Biochemist: The target is a glycine zipper domain-containing protein from Halieaceae, possibly just one domain of it.

Target sequence: MYLVLQRLLLTATLAVGITACSTESTRGAAQGAAGGAAVGAIGGMVSALVFGGSVSDAAARGAVWGGSTGAVTGGIHGAKKGESAREAESRRVAAEMEKLRSKIGDDAYRGLEALARCKHSVAVAYAEAAQTNKNYDYALSGYWLEVMSVAETDGESAAEAMLPELVERDSKLTSVGQARVLLVEVIGDLEDVREESGTDRTCSA

Starting minibinder, 74 residues: MREFTSEEIREFGRFMRFFRKEVRKRGIKNPRGSFDELLDEFFRKRHGGSPPSPEERALFRRLLDQLFPNEPLR

Folding the sequences together gives this model.
Amino acid sequence: MYLVLQRLLLTATLAVGITACSTESTRGAAQGAAGGAAVGAIGGMVSALVFGGSVSDAAARGAVWGGSTGAVTGGIHGAKKGESAREAESRRVAAEMEKLRSKIGDDAYRGLEALARCKHSVAVAYAEAAQTNKNYDYALSGYWLEVMSVAETDGESAAEAMLPELVERDSKLTSVGQARVLLVEVIGDLEDVREESGTDRTCSA
Amino acid sequence: MREFTSEEIREFGRFMRFFRKEVRKRGIKNPRGSFDELLDEFFRKRHGGSPPSPEERALFRRLLDQLFPNEPLR
């Protein structure tokens, strides 16, 4: 039995335990910052897949405003009068997230948040709910989120099986081959998102 | 349309991801003019330093033309 190990645990618990609310706040803030970057990146991806644009470019922009910009510029300077660059950026991020929610609907947005946190079964449940919506963009957003979730949990071949229906749902797609190329790009971008957020590419521990 | 194998489409997808990222990273103003050069670089990275064969190059051009005929590359 190692006294050094017990001291390290006590010291880590004490440092983290003096900040016990801070331990969960620090863990929550780290997961929130990583989750924010993932939400931003995946949100960008979905936006490009549904509304047009470069998936990888939108993912990169989303990651910056969703997490790393907020984390890097997240000072303790919170004066509301004389708005700081941090507060202006936070407001811009909140506005972008609200815009995304309005474009893809509440169900797809909750699926996106769940996927960002590696809660794949929750993400699929919300994605399936979104797919029942009469709004074309909401339903398509939901279907893409389900494809992404399946790709991470069950692999590329399982996600490939969903592509014939994707082509039926997405009027911009003319063939399964085109959809498959997009899927390869999406999987690569998801792997980058997980690597940058400090989770593995499958979100496993 | 000619049927492509799943592996051909997957490899083309990896190329398209690489290509679009390099165009953005390097600030390439004429992506179409860089297709062959970036394809050479992609193959060298993935296939032990060898550029694509003429057949492989023709394949990737057909994939681009058939799957993404309206991309800025064309």
């Amino acid at each position: 039995m190692y006294l050094v190990l017990q001291r390290l645990l006590l010291t880590a618990t004490l440092a983290v335990g003096i900040t016990a609310c801070s331990t969960e706040s620090t863990r929550g803030a780290a997961q929130g910052a990583a989750g924010g970057a993932a939400v931003g990146a995946i949100g960008g991806m979905v936006s490009a897949l549904v509304f047009g644009g470069s998936v990888s470019d939108a993912a990169a922009r989303g990651a910056v405003w969703g997490g790393s910009t907020g984390a890097v510029t997240g000072g303790i300077h919170g004066a509301k009068k004389g708005e700081s660059a941090r507060e202006a950026e936070s407001r811009r991020v909140a506005a972008e997230m609200e815009k995304l929610r309005s474009k893809i609907g509440d169900d797809a947005y909750r699926g996106l948040e769940a996927l960002a946190r590696c809660k794949h079964s929750v993400a699929v449940a919300y994605a399936e709910a979104a797919q029942t919506n009469k709004n074309y963009d909401y339903a398509l957003s939901g279907y893409w989120l389900e494809v992404m979730s399946v790709a991470e949990t069950d692999g590329e071949s399982a996600a490939e099986a969903m592509l014939p229906e994707l082509v039926e749902r997405d009027s911009k797609l003319t063939s399964v081959g085109q959809a498959r190329v997009l899927l390869v790009e999406v999987i690569g971008d998801l792997e980058d998102v997980r690597e940058e957020s400090g989770t593995d590419r499958t979100c496993s521990a | 349309m000619r049927e492509f194998t799943s592996e051909e489409i997957r490899e083309f997808g990896r190329f398209m991801r690489f290509f679009r990222k390099e165009v953005r990273k390097r600030g390439i103003k004429n992506p179409r003019g860089s297709f062959d050069e970036l394809l050479d670089e992609f193959f060298r990275k993935r296939h032990g330093g060898s550029p694509p064969s003429p057949e492989e190059r023709a394949l990737f051009r057909r994939l681009l033309d058939q799957l993404f005929p309206n991309e800025p590359l064309r």

Where is the site?

Structural biologist: Mainly along a target helix running from Gly177 to Asp192. Val181 and Val184 offer nonpolar surface, Glu185, Asp189 and Asp192 form an acidic patch, and Asp57 lies nearby. The binder's first helix covers this face, while its Leu67 and Phe68 sit near target Gln178. All structures and mutation effects here come from computer predictions, not measurements.

Biochemist: Each variant is compared with the best design so far, the reference. What does Arg14→Leu in the binder's first helix do?

Structural biologist: It is expected to help. Arg14 only grazes target Val184, whereas leucine packs against it, and a nonpolar side chain probably suits that valine better. Binder Arg10 loses its salt bridge to target Glu160, but the balance is favorable, so Leu14 enters the reference.

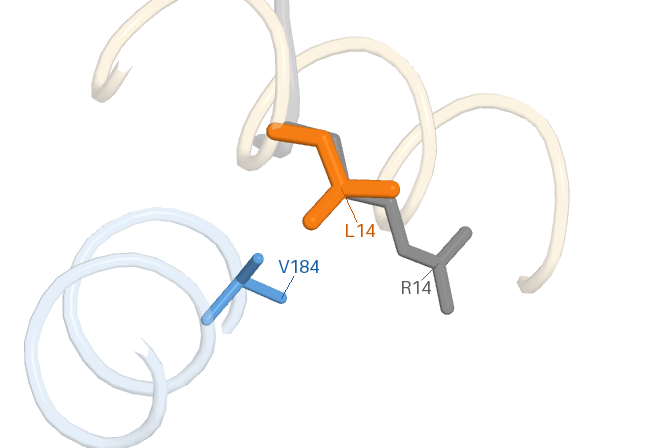
Arg14→Leu beside target Val184, with the old side chain gray, the new one orange and target residues blue. Here and below, any dashes link polar atoms that lie close in one sampled model; the text goes by what most predictions agree on, which may be fewer bonds.

Biochemist: What about Arg10→Met with Leu67→His?

Structural biologist: The modelled interaction gets much weaker. In the reference, Arg10 now pairs with target Glu156, and Leu67, in the third helix, rests on target Gly177 and makes a backbone hydrogen bond with Gln178. The variant has no reliable placement. Removing the charge or making position 67 more polar could each be responsible. Neither mutation is kept.

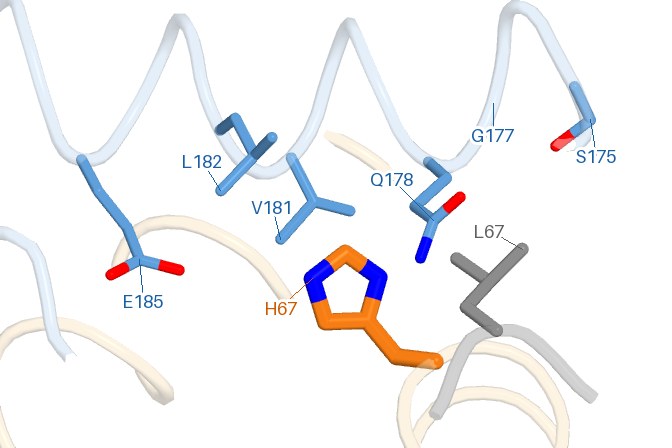
Leu67→His laid onto the earlier design's pose, near target Gly177, Gln178 and Val181.

Biochemist: And Ile9→Ala with Lys21→Arg, both in the first helix?

Structural biologist: That is expected to hurt badly. Ile9 packs against target Arg180, while Lys21 touches target Ser56 and forms a salt bridge with Asp192. Alanine offers less packing surface, and arginine keeps the charge in a bulkier shape. The prediction cannot place this variant with confidence, so the cause stays uncertain and the reference stands.

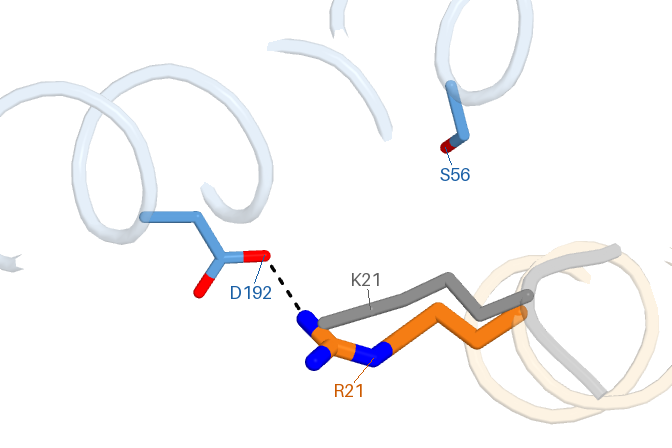
Lys21→Arg with target Ser56 and Asp192.

Biochemist: How does Arg24→Tyr fare?

Structural biologist: It comes out about level in the prediction. Arg24, further along the first helix, lies against target Asp57 and Ala60. Tyrosine keeps those contacts and also reaches Arg61, without evident benefit. Positive charge seems dispensable here, though the reference retains arginine.

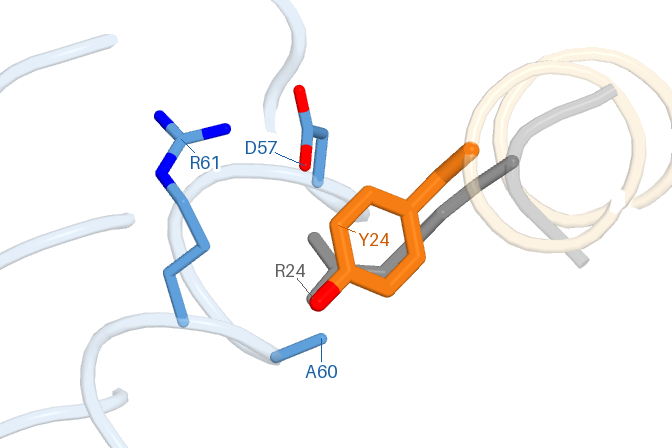
Arg24→Tyr with target Asp57, Ala60 and Arg61.

Biochemist: And Arg74→Leu, at the end of the binder's tail?

Structural biologist: Predicted affinity is essentially unchanged. Arg74 only brushes target Ser54 and Asp57, and leucine just skims Ser54. With so little contact either way, the side chain probably matters little. The reference stays as it is.

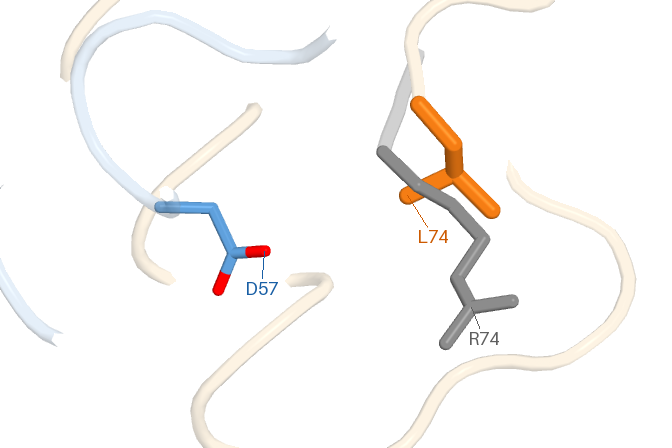
Arg74→Leu near target Asp57.

Biochemist: What happens with Arg17→Glu and Arg74→Lys?

Structural biologist: This variant is expected to be a far weaker binder. Arg17, midway along the first helix, packs on target Glu185 and Gly188, hydrogen-bonds to the Gly188 backbone and forms salt bridges with Asp189 and Asp192. No convincing bound arrangement emerges for the variant. Glutamate facing those acids is a likelier cause than the conservative tail mutation, although they are not separated. Both are dropped.

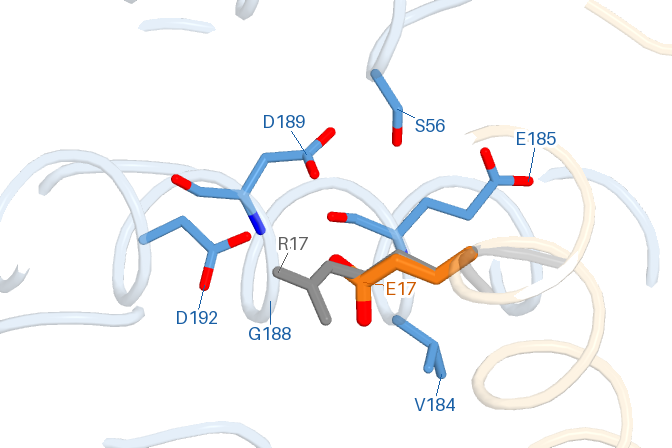
Arg17→Glu laid onto the earlier design's pose, near target Glu185, Gly188, Asp189 and Asp192.

Biochemist: Take Met16→Asn with Arg20→Leu, also in the first helix.

Structural biologist: The modelled interaction stays about the same. Met16 lightly touches target Val181 and Glu185, and asparagine settles against Val181. Leu20 gives up the arginine's salt bridge with Glu185 and hardly reaches it. Either that bridge contributes little or the mutations offset each other. Neither is adopted.

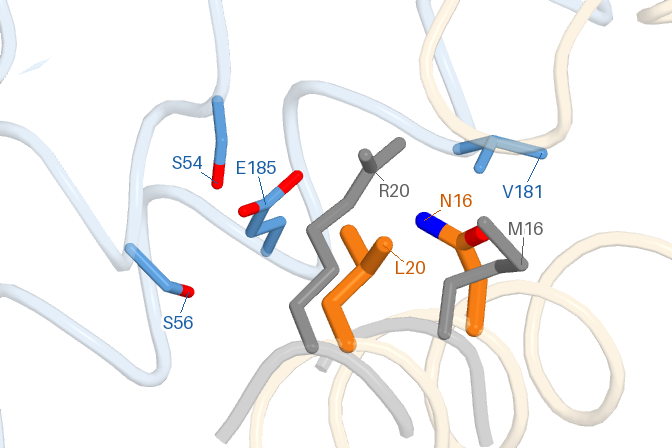
Met16→Asn and Arg20→Leu with target Ser54, Ser56, Val181 and Glu185.

Biochemist: What about Arg17→His with Leu73→Gln?

Structural biologist: The pair is expected to enhance affinity greatly. Histidine still packs on target Glu185 and Gly188 and adds packing on Asp189. In place of arginine's salt bridges, it hydrogen-bonds to Asp189 and Asp192, as well as to the Asp189 backbone. Binder Arg10 also gains packing on target Glu156, and Met16 on Glu185.

Position 73, in the tail, has no lasting target contact before or after. I therefore suspect the compact histidine ring fits the acidic patch better, but this variant does not isolate it. Both mutations join the reference.

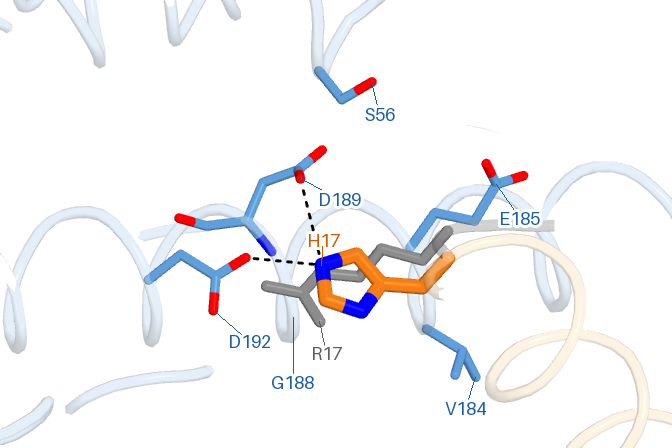
Arg17→His with target Glu185, Gly188, Asp189 and Asp192.

Biochemist: And Met16→Trp with His17→Asn?

Structural biologist: That comes out far behind in the prediction. Met16 sits against target Val181 and Glu185, beside the hydrogen bonds of His17, and the variant cannot be positioned reliably. Tryptophan may crowd the interface, or asparagine, though able to hydrogen-bond, may lack the ring's reach and packing. The reference is unchanged.

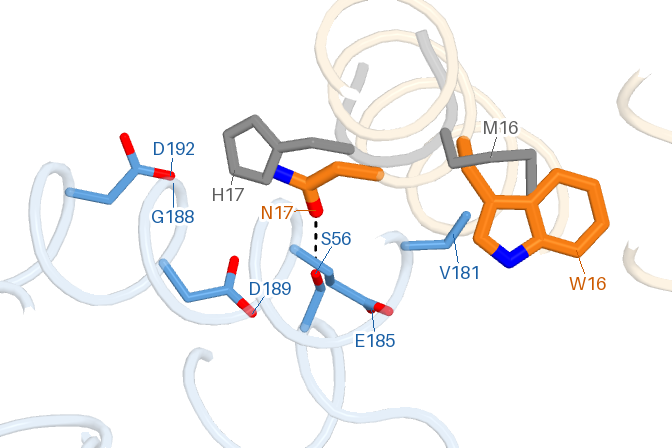
Met16→Trp and His17→Asn with target Val181, Glu185, Asp189 and Asp192.

Biochemist: What does His17→Lys do alone?

Structural biologist: It is expected to reduce affinity sharply. Lysine packs on the same target residues and forms salt bridges with Asp189 and Asp192, but histidine's hydrogen bonds, including the backbone one, disappear. Binder Ile9 gains contact with target Val181, while Arg10, Arg20 and Arg24 lose packing on Glu156, Glu185 and Ala60, respectively.

This single mutation suggests that shape and hydrogen-bond geometry matter more here than opposite charge, perhaps by setting how the whole helix sits. His17 stays.

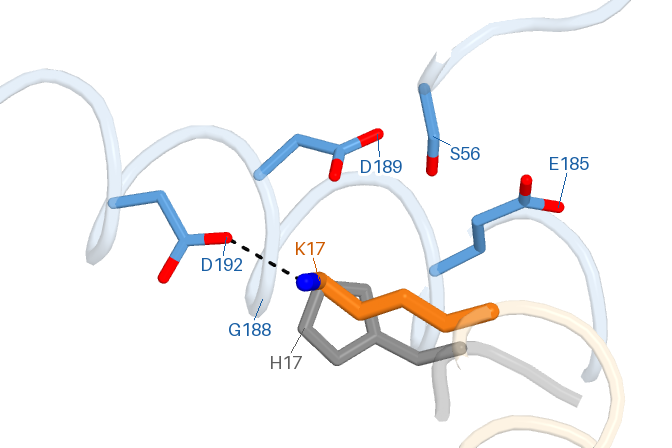
His17→Lys with target Glu185, Gly188, Asp189 and Asp192.

Biochemist: How about Leu67→Phe with Arg74→Leu?

Structural biologist: The modelled interaction gets stronger. Leu67 packs only on target Gly177, whereas phenylalanine spreads across Gly177, Gln178 and Val181 and makes a backbone hydrogen bond with Gln178. Leu74 loses the arginine's faint contact with target Asp57, and binder Arg10 moves close to the like-charged target Arg180.

Since Arg74→Leu alone made little difference in an earlier reference, the broader aromatic packing probably explains the gain. Both mutations are carried forward.

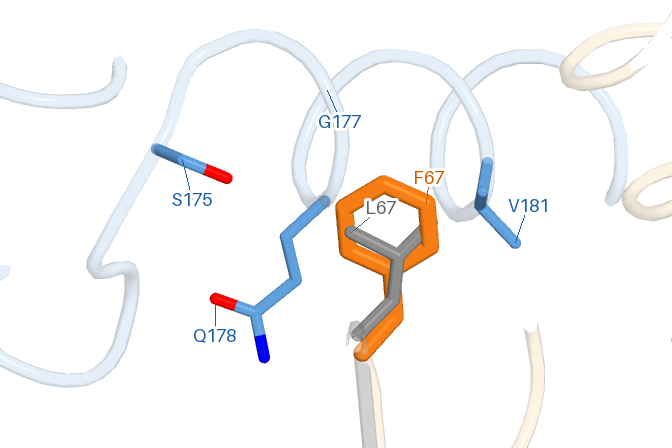
Leu67→Phe with target Ser175, Gly177, Gln178 and Val181.

Biochemist: And Met16→Tyr with Lys21→Glu?

Structural biologist: They are expected to hurt severely. In the reference, Met16 packs on target Glu185, and Lys21 both packs and pairs with Asp192. The variant yields no trustworthy complex. Glutamate would turn attraction to Asp192 into repulsion, and tyrosine might be too bulky, but their shares are unknown. Neither is retained.

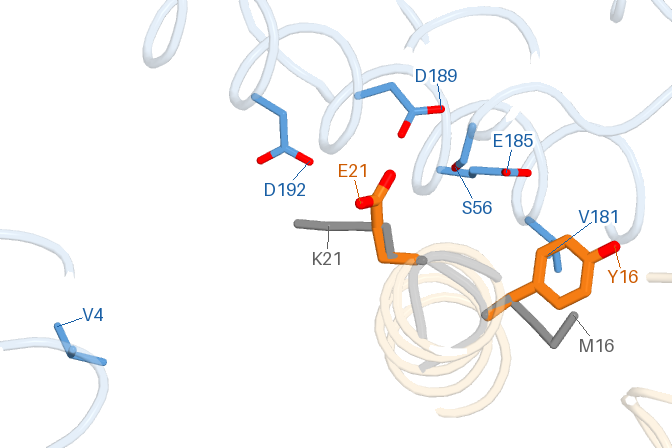
Lys21→Glu and Met16→Tyr with target Val181, Glu185, Asp189 and Asp192.

Biochemist: What is the effect of His17→Arg with Phe67→Tyr?

Structural biologist: The variant is expected to be a much weaker binder. Arginine restores salt bridges with target Asp189 and Asp192, but loses histidine's packing on Asp189 and its hydrogen bond to that backbone. Tyr67 keeps the same contacts as phenylalanine. That points toward position 17, in line with the lysine result, although a cost from tyrosine's hydroxyl cannot be excluded. The reference holds.

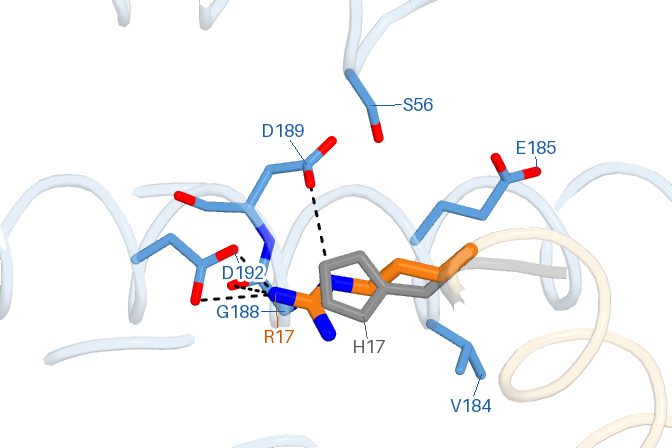
His17→Arg with target Glu185, Gly188, Asp189 and Asp192.

Biochemist: What about Ser34→Glu, in the binder's second helix?

Structural biologist: It is expected to make little difference. Neither side chain has a persistent contact with the target. Binder Arg10 no longer sits close to target Arg180, but that brings no evident gain, and Ser34 remains.

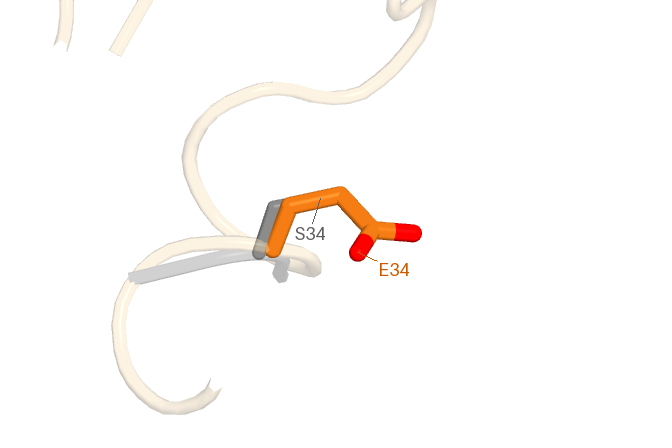
Ser34→Glu, with no target residue close enough to be drawn.

Biochemist: And Gly33→Ala?

Structural biologist: It comes out roughly even in the prediction. Alanine generally favors helices more than glycine does, but this second-helix position makes no stable target contact with either residue. Gly33 is kept.

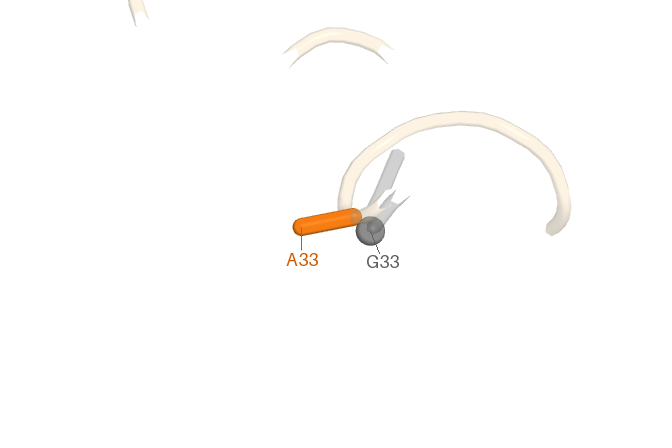
Gly33→Ala, with no target residue near enough to be shown.

Biochemist: Which design is best overall?

Structural biologist: The one carrying Arg14→Leu, Arg17→His, Leu67→Phe, Leu73→Gln and Arg74→Leu. It comes out far ahead of the start in the prediction, with a confidently modelled interface.

Final sequence: MREFTSEEIREFGLFMHFFRKEVRKRGIKNPRGSFDELLDEFFRKRHGGSPPSPEERALFRRLLDQFFPNEPQL

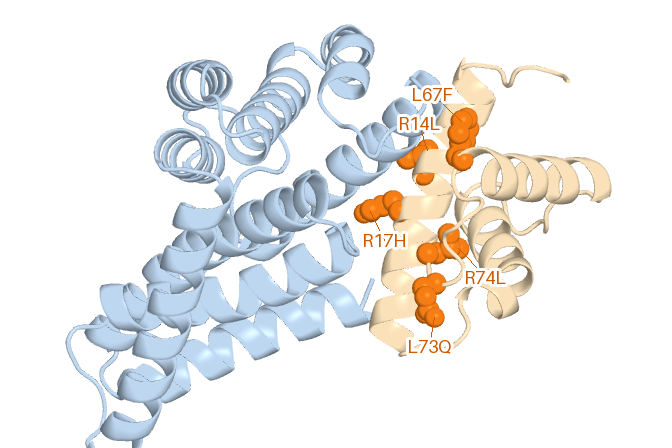
The final complex, with the target pale blue, the binder pale orange and side chains that differ from the start as orange spheres.

Biochemist: So what does this target want from a binder?

Structural biologist: The predictions favor a helix that combines nonpolar packing with well-placed hydrogen bonds. The clearest preference is for histidine at binder position 17, against target Glu185, Gly188, Asp189 and Asp192. They also favor leucine at 14 on Val184 and, probably, phenylalanine at 67 across Gly177, Gln178 and Val181.

Around these, binder Phe12 and Phe68 pack on target Val181, Ser6 and Ile9 engage Arg180, and Arg10 and Lys21 pair with Glu156 and Asp192. These contacts look worth preserving, though none is tested alone. Binder positions 24, 33, 34 and 74 appear tolerant, and the Arg20 salt bridge may be dispensable.

The predictions argue against lysine at 17 and, less directly, arginine or asparagine there. Acids at 17 or 21 and large aromatics at 16 also look risky, though that evidence comes from paired mutations. At the center of this acidic patch, a close fit appears to count for more than positive charge.